# Designing a minibinder against a PRC-barrel domain protein

The target is a PRC-barrel domain containing protein.

Target sequence: MAHTQPPIRYAPAVGELVWDRAGKRVGEVMDDQWSRYQLRLPGGGIEWHAAPADIRPATRAEVLAARVAAANAESRRRDGHR

Starting binder sequence: SRIEELQKRFAEIREKASESKRKFVDRALEFLERLKKIKRPSFIKNQILDSLEELLENIDAPDEELERGAGIIERMVNQLEAQ

Modelled complex:
């Protein structure tokens, strides 16, 4: 067994939160098609795609920040209708 | 322009496509016309064009796969138009 590290290949499941190096943001995996991952901002909003080479697991700090940002954006949408 | 290049490529494929594949080509052409109306530069517009290119390159895929791809594209176009 040559591997003492996590697997080289990273293949997140739908619903997993990832960091997109190219977009510099956390995304939730919505789908994978044609060798790309379809990502969406946590809490809804824009979707974009990322190459597998550009994503990694989001850190706990990144996940927390993304969830706070999603909660703030939701509050803004409700308040902005005033 | 990338939009015009893709329009030409989809039109060329349309001439040879089966009836079932032509519906996907026609949807893609409609998406391209909608994108033309959005003048502002956008990272998302480029992403939509990437996905349209993948649809073009995979036009012979099973219809279920094409529907999945077209659905993603439609959501992204709707999202861009709503901004």

All structures and binding changes here are computed predictions, not experimental observations.

## 1. Glu19Gly

Glu19Gly is predicted to make no real difference. Binder position 19, in helix 2, has no steady target contact with either residue, which probably explains the tolerance. Elsewhere, the binder's Glu54 stops resting against target Arg36. The starting design remains the baseline, the best design so far.

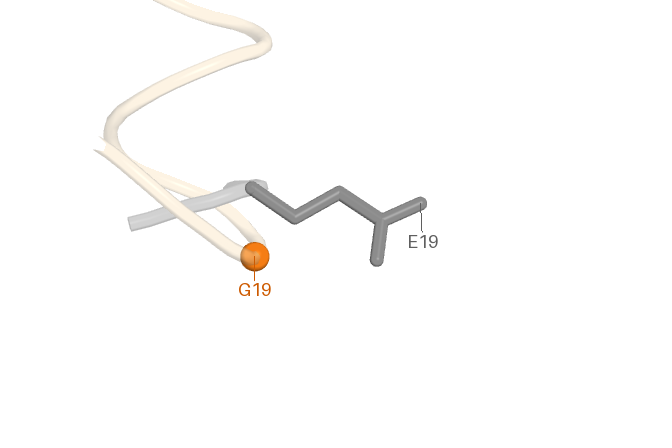
Glu19Gly, with no target residue near enough to draw; close-ups show old side chains in gray, new ones in orange and target residues in blue. Only one of the repeated predictions is pictured each time, with dashes for its possible hydrogen bonds; the text counts only contacts that most of the models share.

## 2. Gln47Lys/Arg68Tyr

With Gln47Lys/Arg68Tyr, the modelled complex seems far more loosely bound. In the baseline, Gln47 in helix 3 lies against target Trp48 and His49 and hydrogen-bonds to the His49 backbone. Arg68 in helix 4 forms a salt bridge with target Asp31, which neutral tyrosine cannot do. The mutant cannot be placed reliably, and either edit could be responsible.

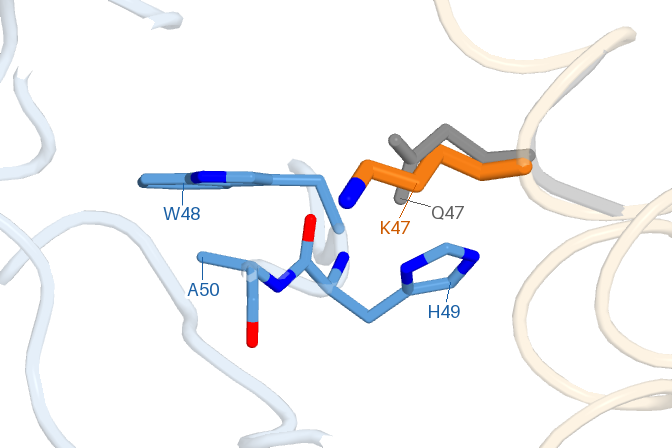
Gln47Lys, overlaid on the baseline pose, with target Trp48, His49 and Ala50.

## 3. Phe43Arg/Ala70Val

Phe43Arg/Ala70Val is a predicted regression from the baseline. Phe43 in helix 3 rests against target Trp48, whereas arginine loses that contact and brings its positive charge near target Arg25. Position 70 in helix 4 has no steady target contact before or after. New contacts from binder Ile44 and Gln83 to target Ile46 apparently do not compensate.

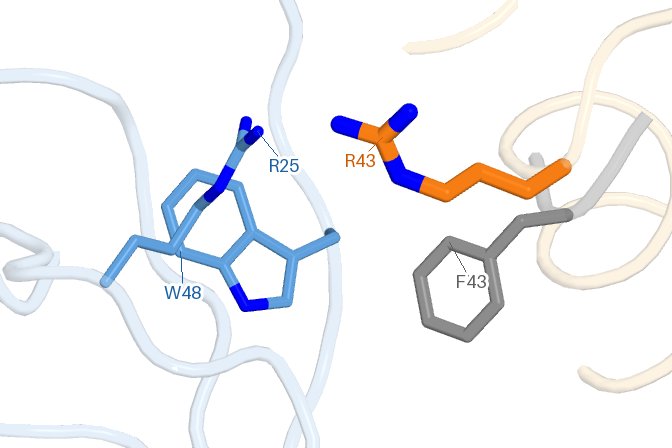
Phe43Arg with target Arg25 and Trp48.

## 4. Phe43Arg

The Phe43Arg mutant, built from the same baseline, is predicted to be the weaker binder. Arginine only grazes target Ala22, and the contact with Trp48 is again missing. This edit is therefore costly here even without Ala70Val, plausibly because it removes an aromatic pairing.

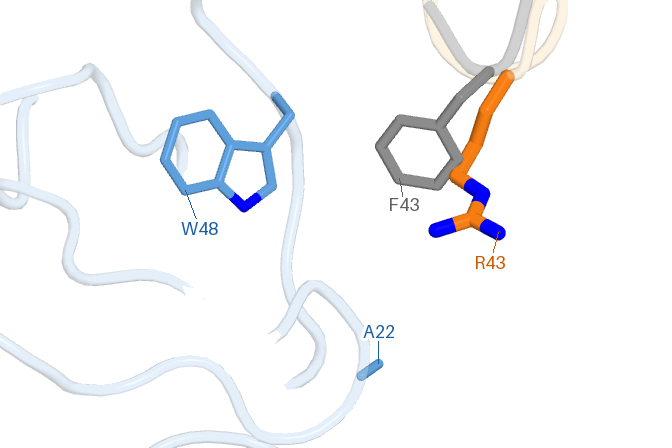
Phe43Arg with target Ala22 and Trp48.

## 5. Ile72Phe

Ile72Phe is predicted to bind better. Isoleucine at this helix 4 position touches only target Gln38, while phenylalanine also reaches Trp48 and His49. Its longer, flat side chain seems well suited to these aromatic strand residues. Binder Ser51 also gains a hydrogen bond to His49, and Leu66 meets target Trp34. This mutant becomes the baseline.

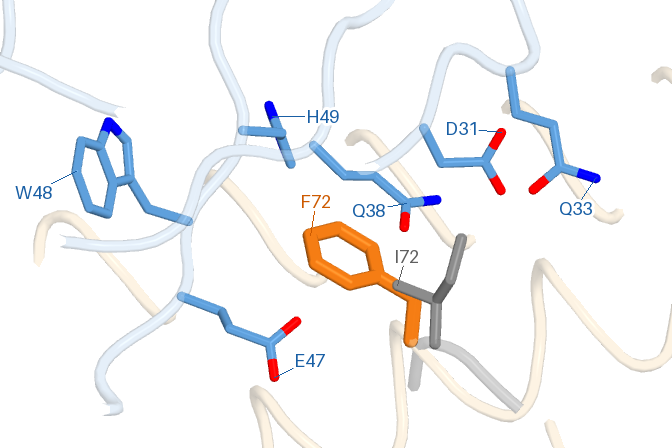
Ile72Phe with target residues including Gln38, Trp48 and His49.

## 6. Asp50Val/Phe72Leu

With Asp50Val/Phe72Leu, the modelled complex seems more loosely bound. Asp50 in helix 3 only brushes target Arg36 and His49, while valine settles against His49. Leucine at 72 keeps target Gln38 but trades Trp48 and His49 for Asp31 and Gln33. Losing the ring is a plausible cause, though the edits are not separated.

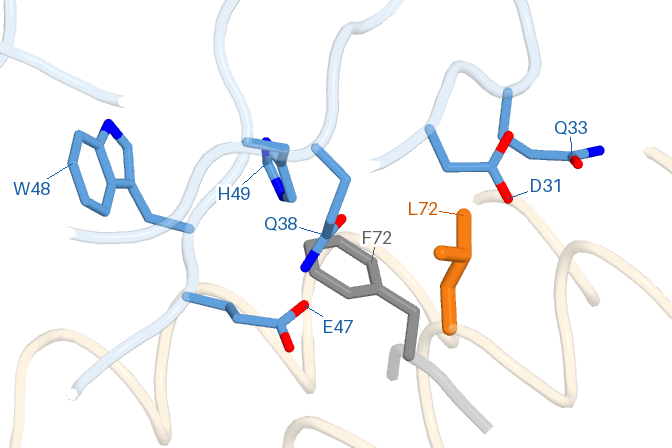
Phe72Leu with target residues including Asp31, Gln33, Gln38, Trp48 and His49.

## 7. Gln47Asp/Glu54Leu/Arg75Glu

Gln47Asp/Glu54Leu/Arg75Glu is a large predicted regression, with no dependable binding geometry. In the baseline, Glu54 in helix 3 pairs with target Arg36, and Arg75 in helix 4 with target Glu47. The edits remove the first charge, reverse the second and replace the glutamine that bonds to target His49. Any of these could contribute.

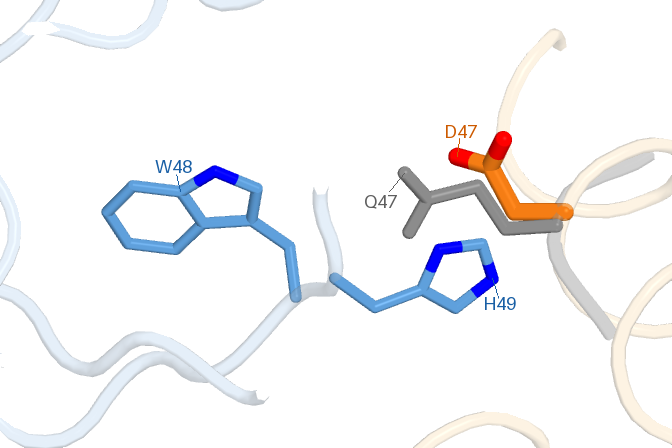
Gln47Asp, overlaid on the baseline pose, with target Trp48 and His49.

## 8. Glu54Gln/Glu65Leu/Arg68Leu

The Glu54Gln/Glu65Leu/Arg68Leu mutant is predicted to be much the weaker binder, and its position on the target is uncertain. Neutral residues at 54 and 68 cannot keep the salt bridges to target Arg36 and Asp31. Glu65 in helix 4 hydrogen-bonds to target Trp34, which a leucine side chain cannot do. The combined loss of polar partners probably matters.

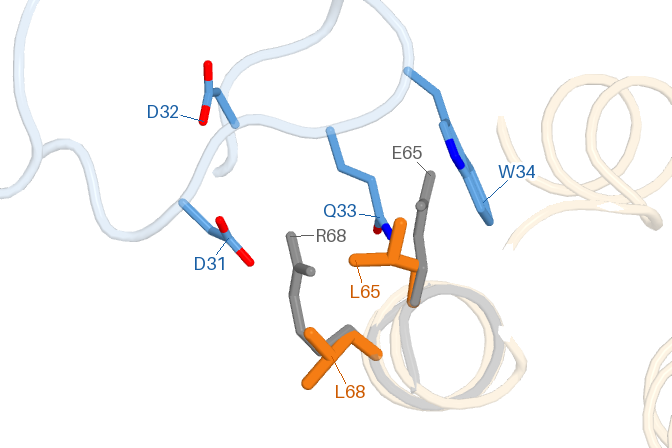
Arg68Leu and Glu65Leu, overlaid on the baseline pose, with target Asp31, Asp32, Gln33 and Trp34.

## 9. Lys16Thr/Gln47Asn

Lys16Thr/Gln47Asn is predicted to bind better. Position 16 in helix 1 has no steady target contact either way. The shorter Asn47 still touches target Trp48 and His49 and bonds to the His49 backbone, though its own backbone bond is lost.

Binder Phe72 now reaches target Glu47 and Met76 reaches Trp48, while Glu54 and Glu65 no longer lean on Trp34. Helix 4 may be better seated, but neither edit can be credited alone. Both enter the baseline.

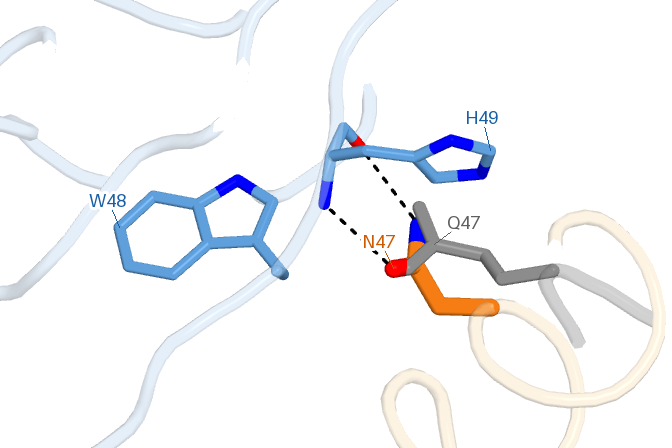
Gln47Asn with target Trp48 and His49.

## 10. Glu65Ile/Gln79Lys

With Glu65Ile/Gln79Lys, the modelled complex seems far more loosely bound and has no trustworthy arrangement. Isoleucine cannot supply Glu65's hydrogen bond to target Trp34. Further along helix 4, lysine replaces a glutamine that touches target Ile46 and Glu47 and bonds to the Glu47 backbone. Disturbing both ends of this helix's contact surface may explain the result.

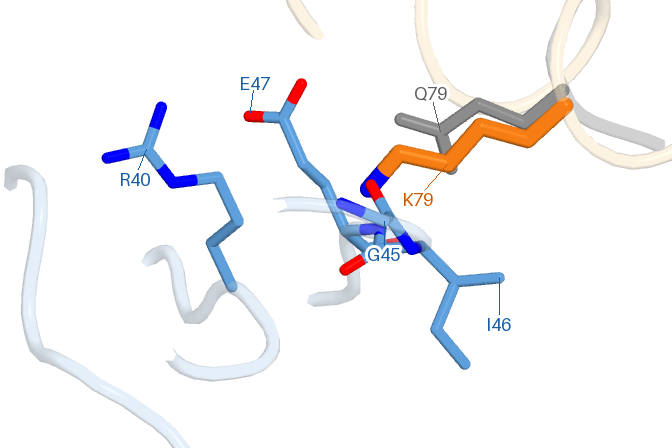
Gln79Lys, overlaid on the baseline pose, with target Arg40, Gly45, Ile46 and Glu47.

## 11. Ser51Thr/Asn58Phe

Ser51Thr/Asn58Phe is a large predicted regression. The contacts at these helix 3 positions do not explain it: threonine keeps serine's hydrogen bond to target His49, and phenylalanine, like asparagine, touches target Trp34. Elsewhere, binder Glu65 loses its hydrogen bond to Trp34 and Met76 leaves Trp48, so the added bulk may unsettle helix 4.

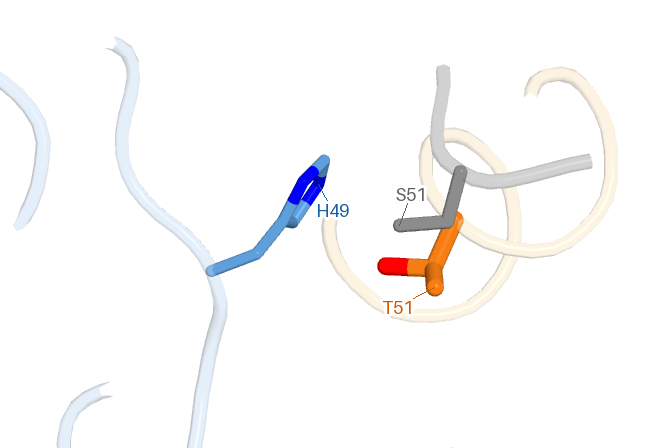
Ser51Thr with target His49.

## 12. Phe43Arg/Asp50Asn

The Phe43Arg/Asp50Asn mutant is predicted to bind much more weakly. In this baseline, Phe43 touches target Ala22, Gly23 and Trp48, and Asp50 grazes His49. Neither replacement holds a steady contact. Binder Asn47 also lets go of His49, and Met76 of Trp48, suggesting a wider loosening along this strand.

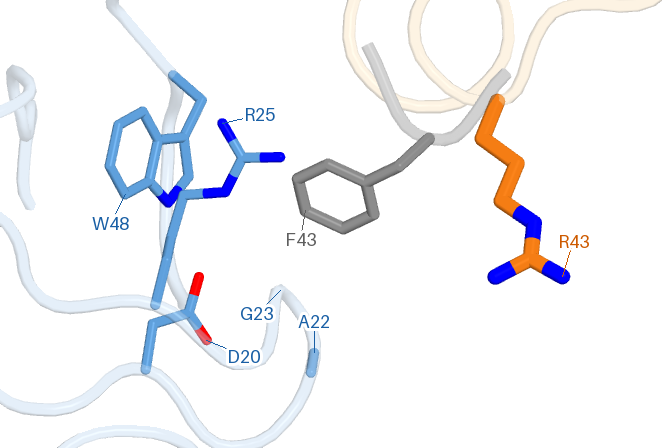
Phe43Arg with target residues including Ala22, Gly23 and Trp48.

## 13. Gly69Asn/Phe72Leu

Gly69Asn/Phe72Leu is predicted to bind far worse. Asn69 in helix 4 keeps glycine's backbone hydrogen bond to target Gln33 and adds contact with Trp34, as do binder Glu54, Ala61 and Glu65. Leu72 retains target Gln38, Glu47 and His49 but misses Trp48. That loss, or crowding at 69, may outweigh the new contacts.

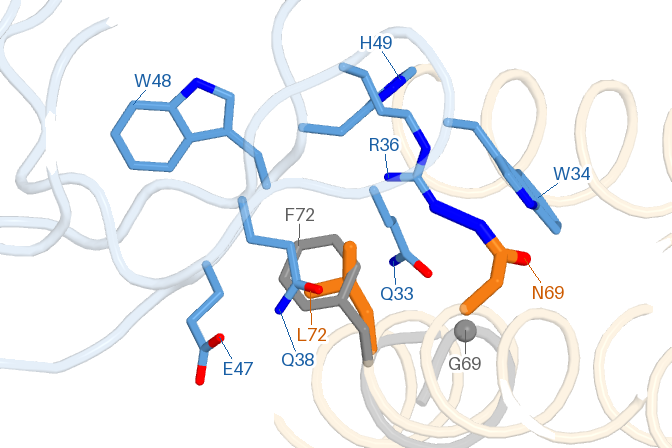
Phe72Leu and Gly69Asn with target residues including Gln33, Trp34, Gln38 and Trp48.

## 14. Phe72Trp

With Phe72Trp, the modelled complex seems more loosely bound. Tryptophan keeps target Gln38 and Glu47, reaches Met30 and hydrogen-bonds to Asp31, but leaves Trp48 and His49. Aromatic character alone is apparently insufficient, and the larger ring system may not fit where phenylalanine sits.

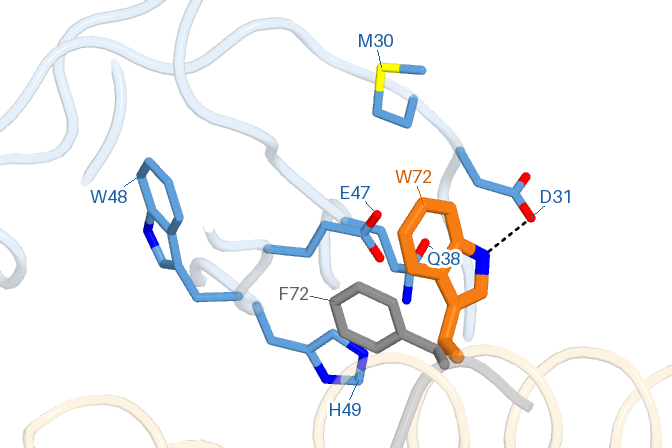
Phe72Trp with target Met30, Asp31, Gln38, Glu47, Trp48 and His49.

## 15. Phe43Tyr

Phe43Tyr is a predicted regression from the baseline. Tyrosine touches the same target residues as phenylalanine, Ala22, Gly23 and Trp48, so the contacts offer no explanation. Its hydroxyl gains no hydrogen bond to the target and may be costly to shield from water.

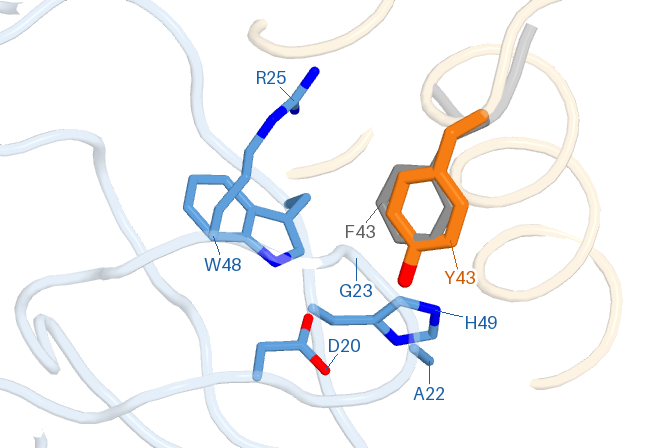
Phe43Tyr with target residues including Ala22, Gly23 and Trp48.

## 16. Arg68Asn/Phe72Arg

The Arg68Asn/Phe72Arg mutant is predicted to be much the weaker binder. Asn68 hydrogen-bonds to target Gln33 but gives up the Asp31 salt bridge and the bond to the Asp32 backbone. Arg72 takes over the Asp31 bridge and keeps Gln38, while losing Glu47, Trp48 and His49. Relocating the charge apparently cannot make up for the lost contacts.

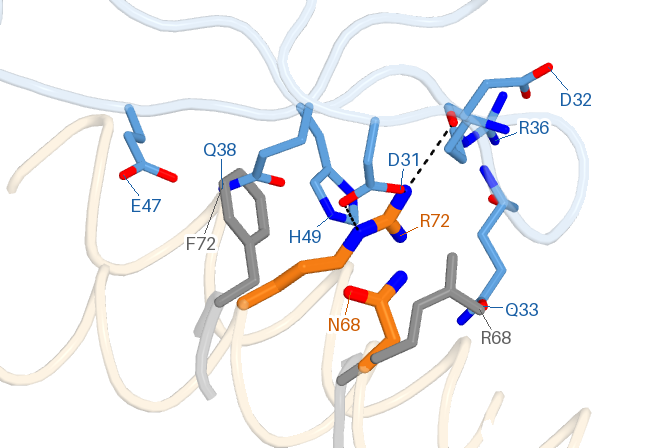
Phe72Arg and Arg68Asn with target residues including Asp31, Asp32, Gln33 and Gln38.

## 17. Phe43Arg/Asn47Gln/Glu54Asp

Phe43Arg/Asn47Gln/Glu54Asp is predicted to bind better and becomes the baseline. Gln47 loses target Trp48 but restores a backbone hydrogen bond to His49. The shorter Asp54 keeps the salt bridge with target Arg36 and also touches Trp34, as does binder Glu65.

Arg43 has no steady target contact, binder Phe72 and Met76 leave target Glu47, and Met76 also leaves Trp48. Since Phe43Arg alone was unfavorable earlier, the other edits may offset its cost or change its setting, but their shares are unknown.

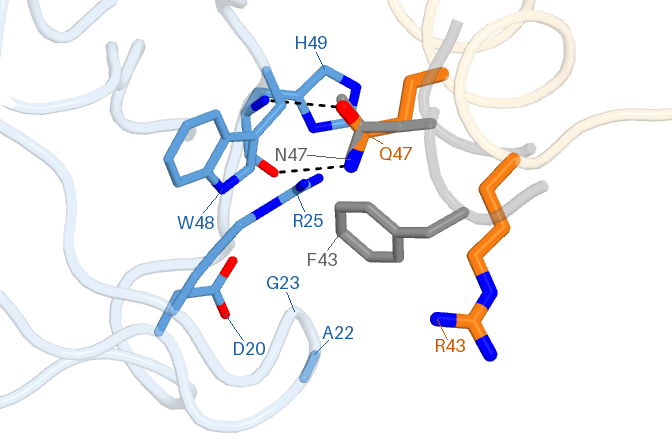
Asn47Gln and Phe43Arg with target residues including Ala22, Gly23, Trp48 and His49.

## What the target wants from a binder

The best design carries Lys16Thr/Phe43Arg/Glu54Asp/Ile72Phe, with position 47 back to glutamine. It is predicted to bind far better than the start, with a confidently modelled interface.

Final binder sequence: SRIEELQKRFAEIRETASESKRKFVDRALEFLERLKKIKRPSRIKNQILDSLEDLLENIDAPDEELERGAGFIERMVNQLEAQ

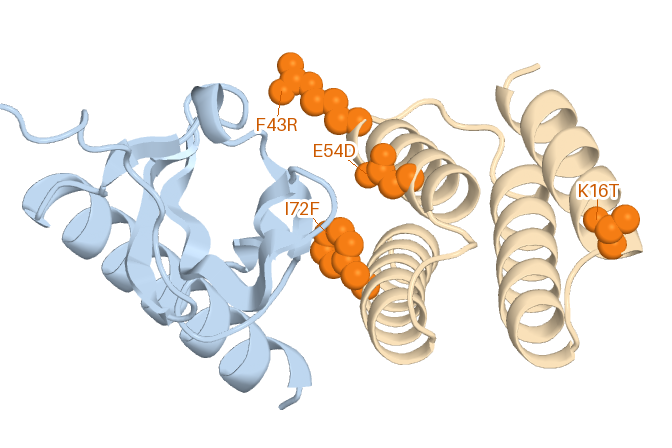
The final complex, with the target in pale blue, the binder in pale orange and side chains that differ from the start as orange spheres.

The predictions favor an interface carried by binder helices 3 and 4. The clearest preference is for phenylalanine at 72, against target Gln38, Trp48 and His49. It outperforms isoleucine and tryptophan in direct comparisons.

Around that ring, the favored designs match the target's charges: an acid at 54 for target Arg36, and arginines at 68 and 75 for target Asp31 and Glu47. They keep amides at 47 and 79 to hydrogen-bond with the backbone of target His49 and Glu47. Binder Glu65 bonds to target Trp34, which Leu55, Asn58 and Leu66 also flank. Support for these choices comes from modelled contacts and combined edits, so individual contributions remain uncertain. At 43, phenylalanine beats arginine and tyrosine in single edits, yet is dispensable in the final combination.

The predictions argue against removing or reversing the paired charges, putting a hydrophobic residue at 65, or putting a charged one at 47. Added bulk at 51, 58 and 69 also appears only in unfavorable combinations. Extra contacts are no guarantee of improvement, especially when position 72 loses its hold on target Trp48.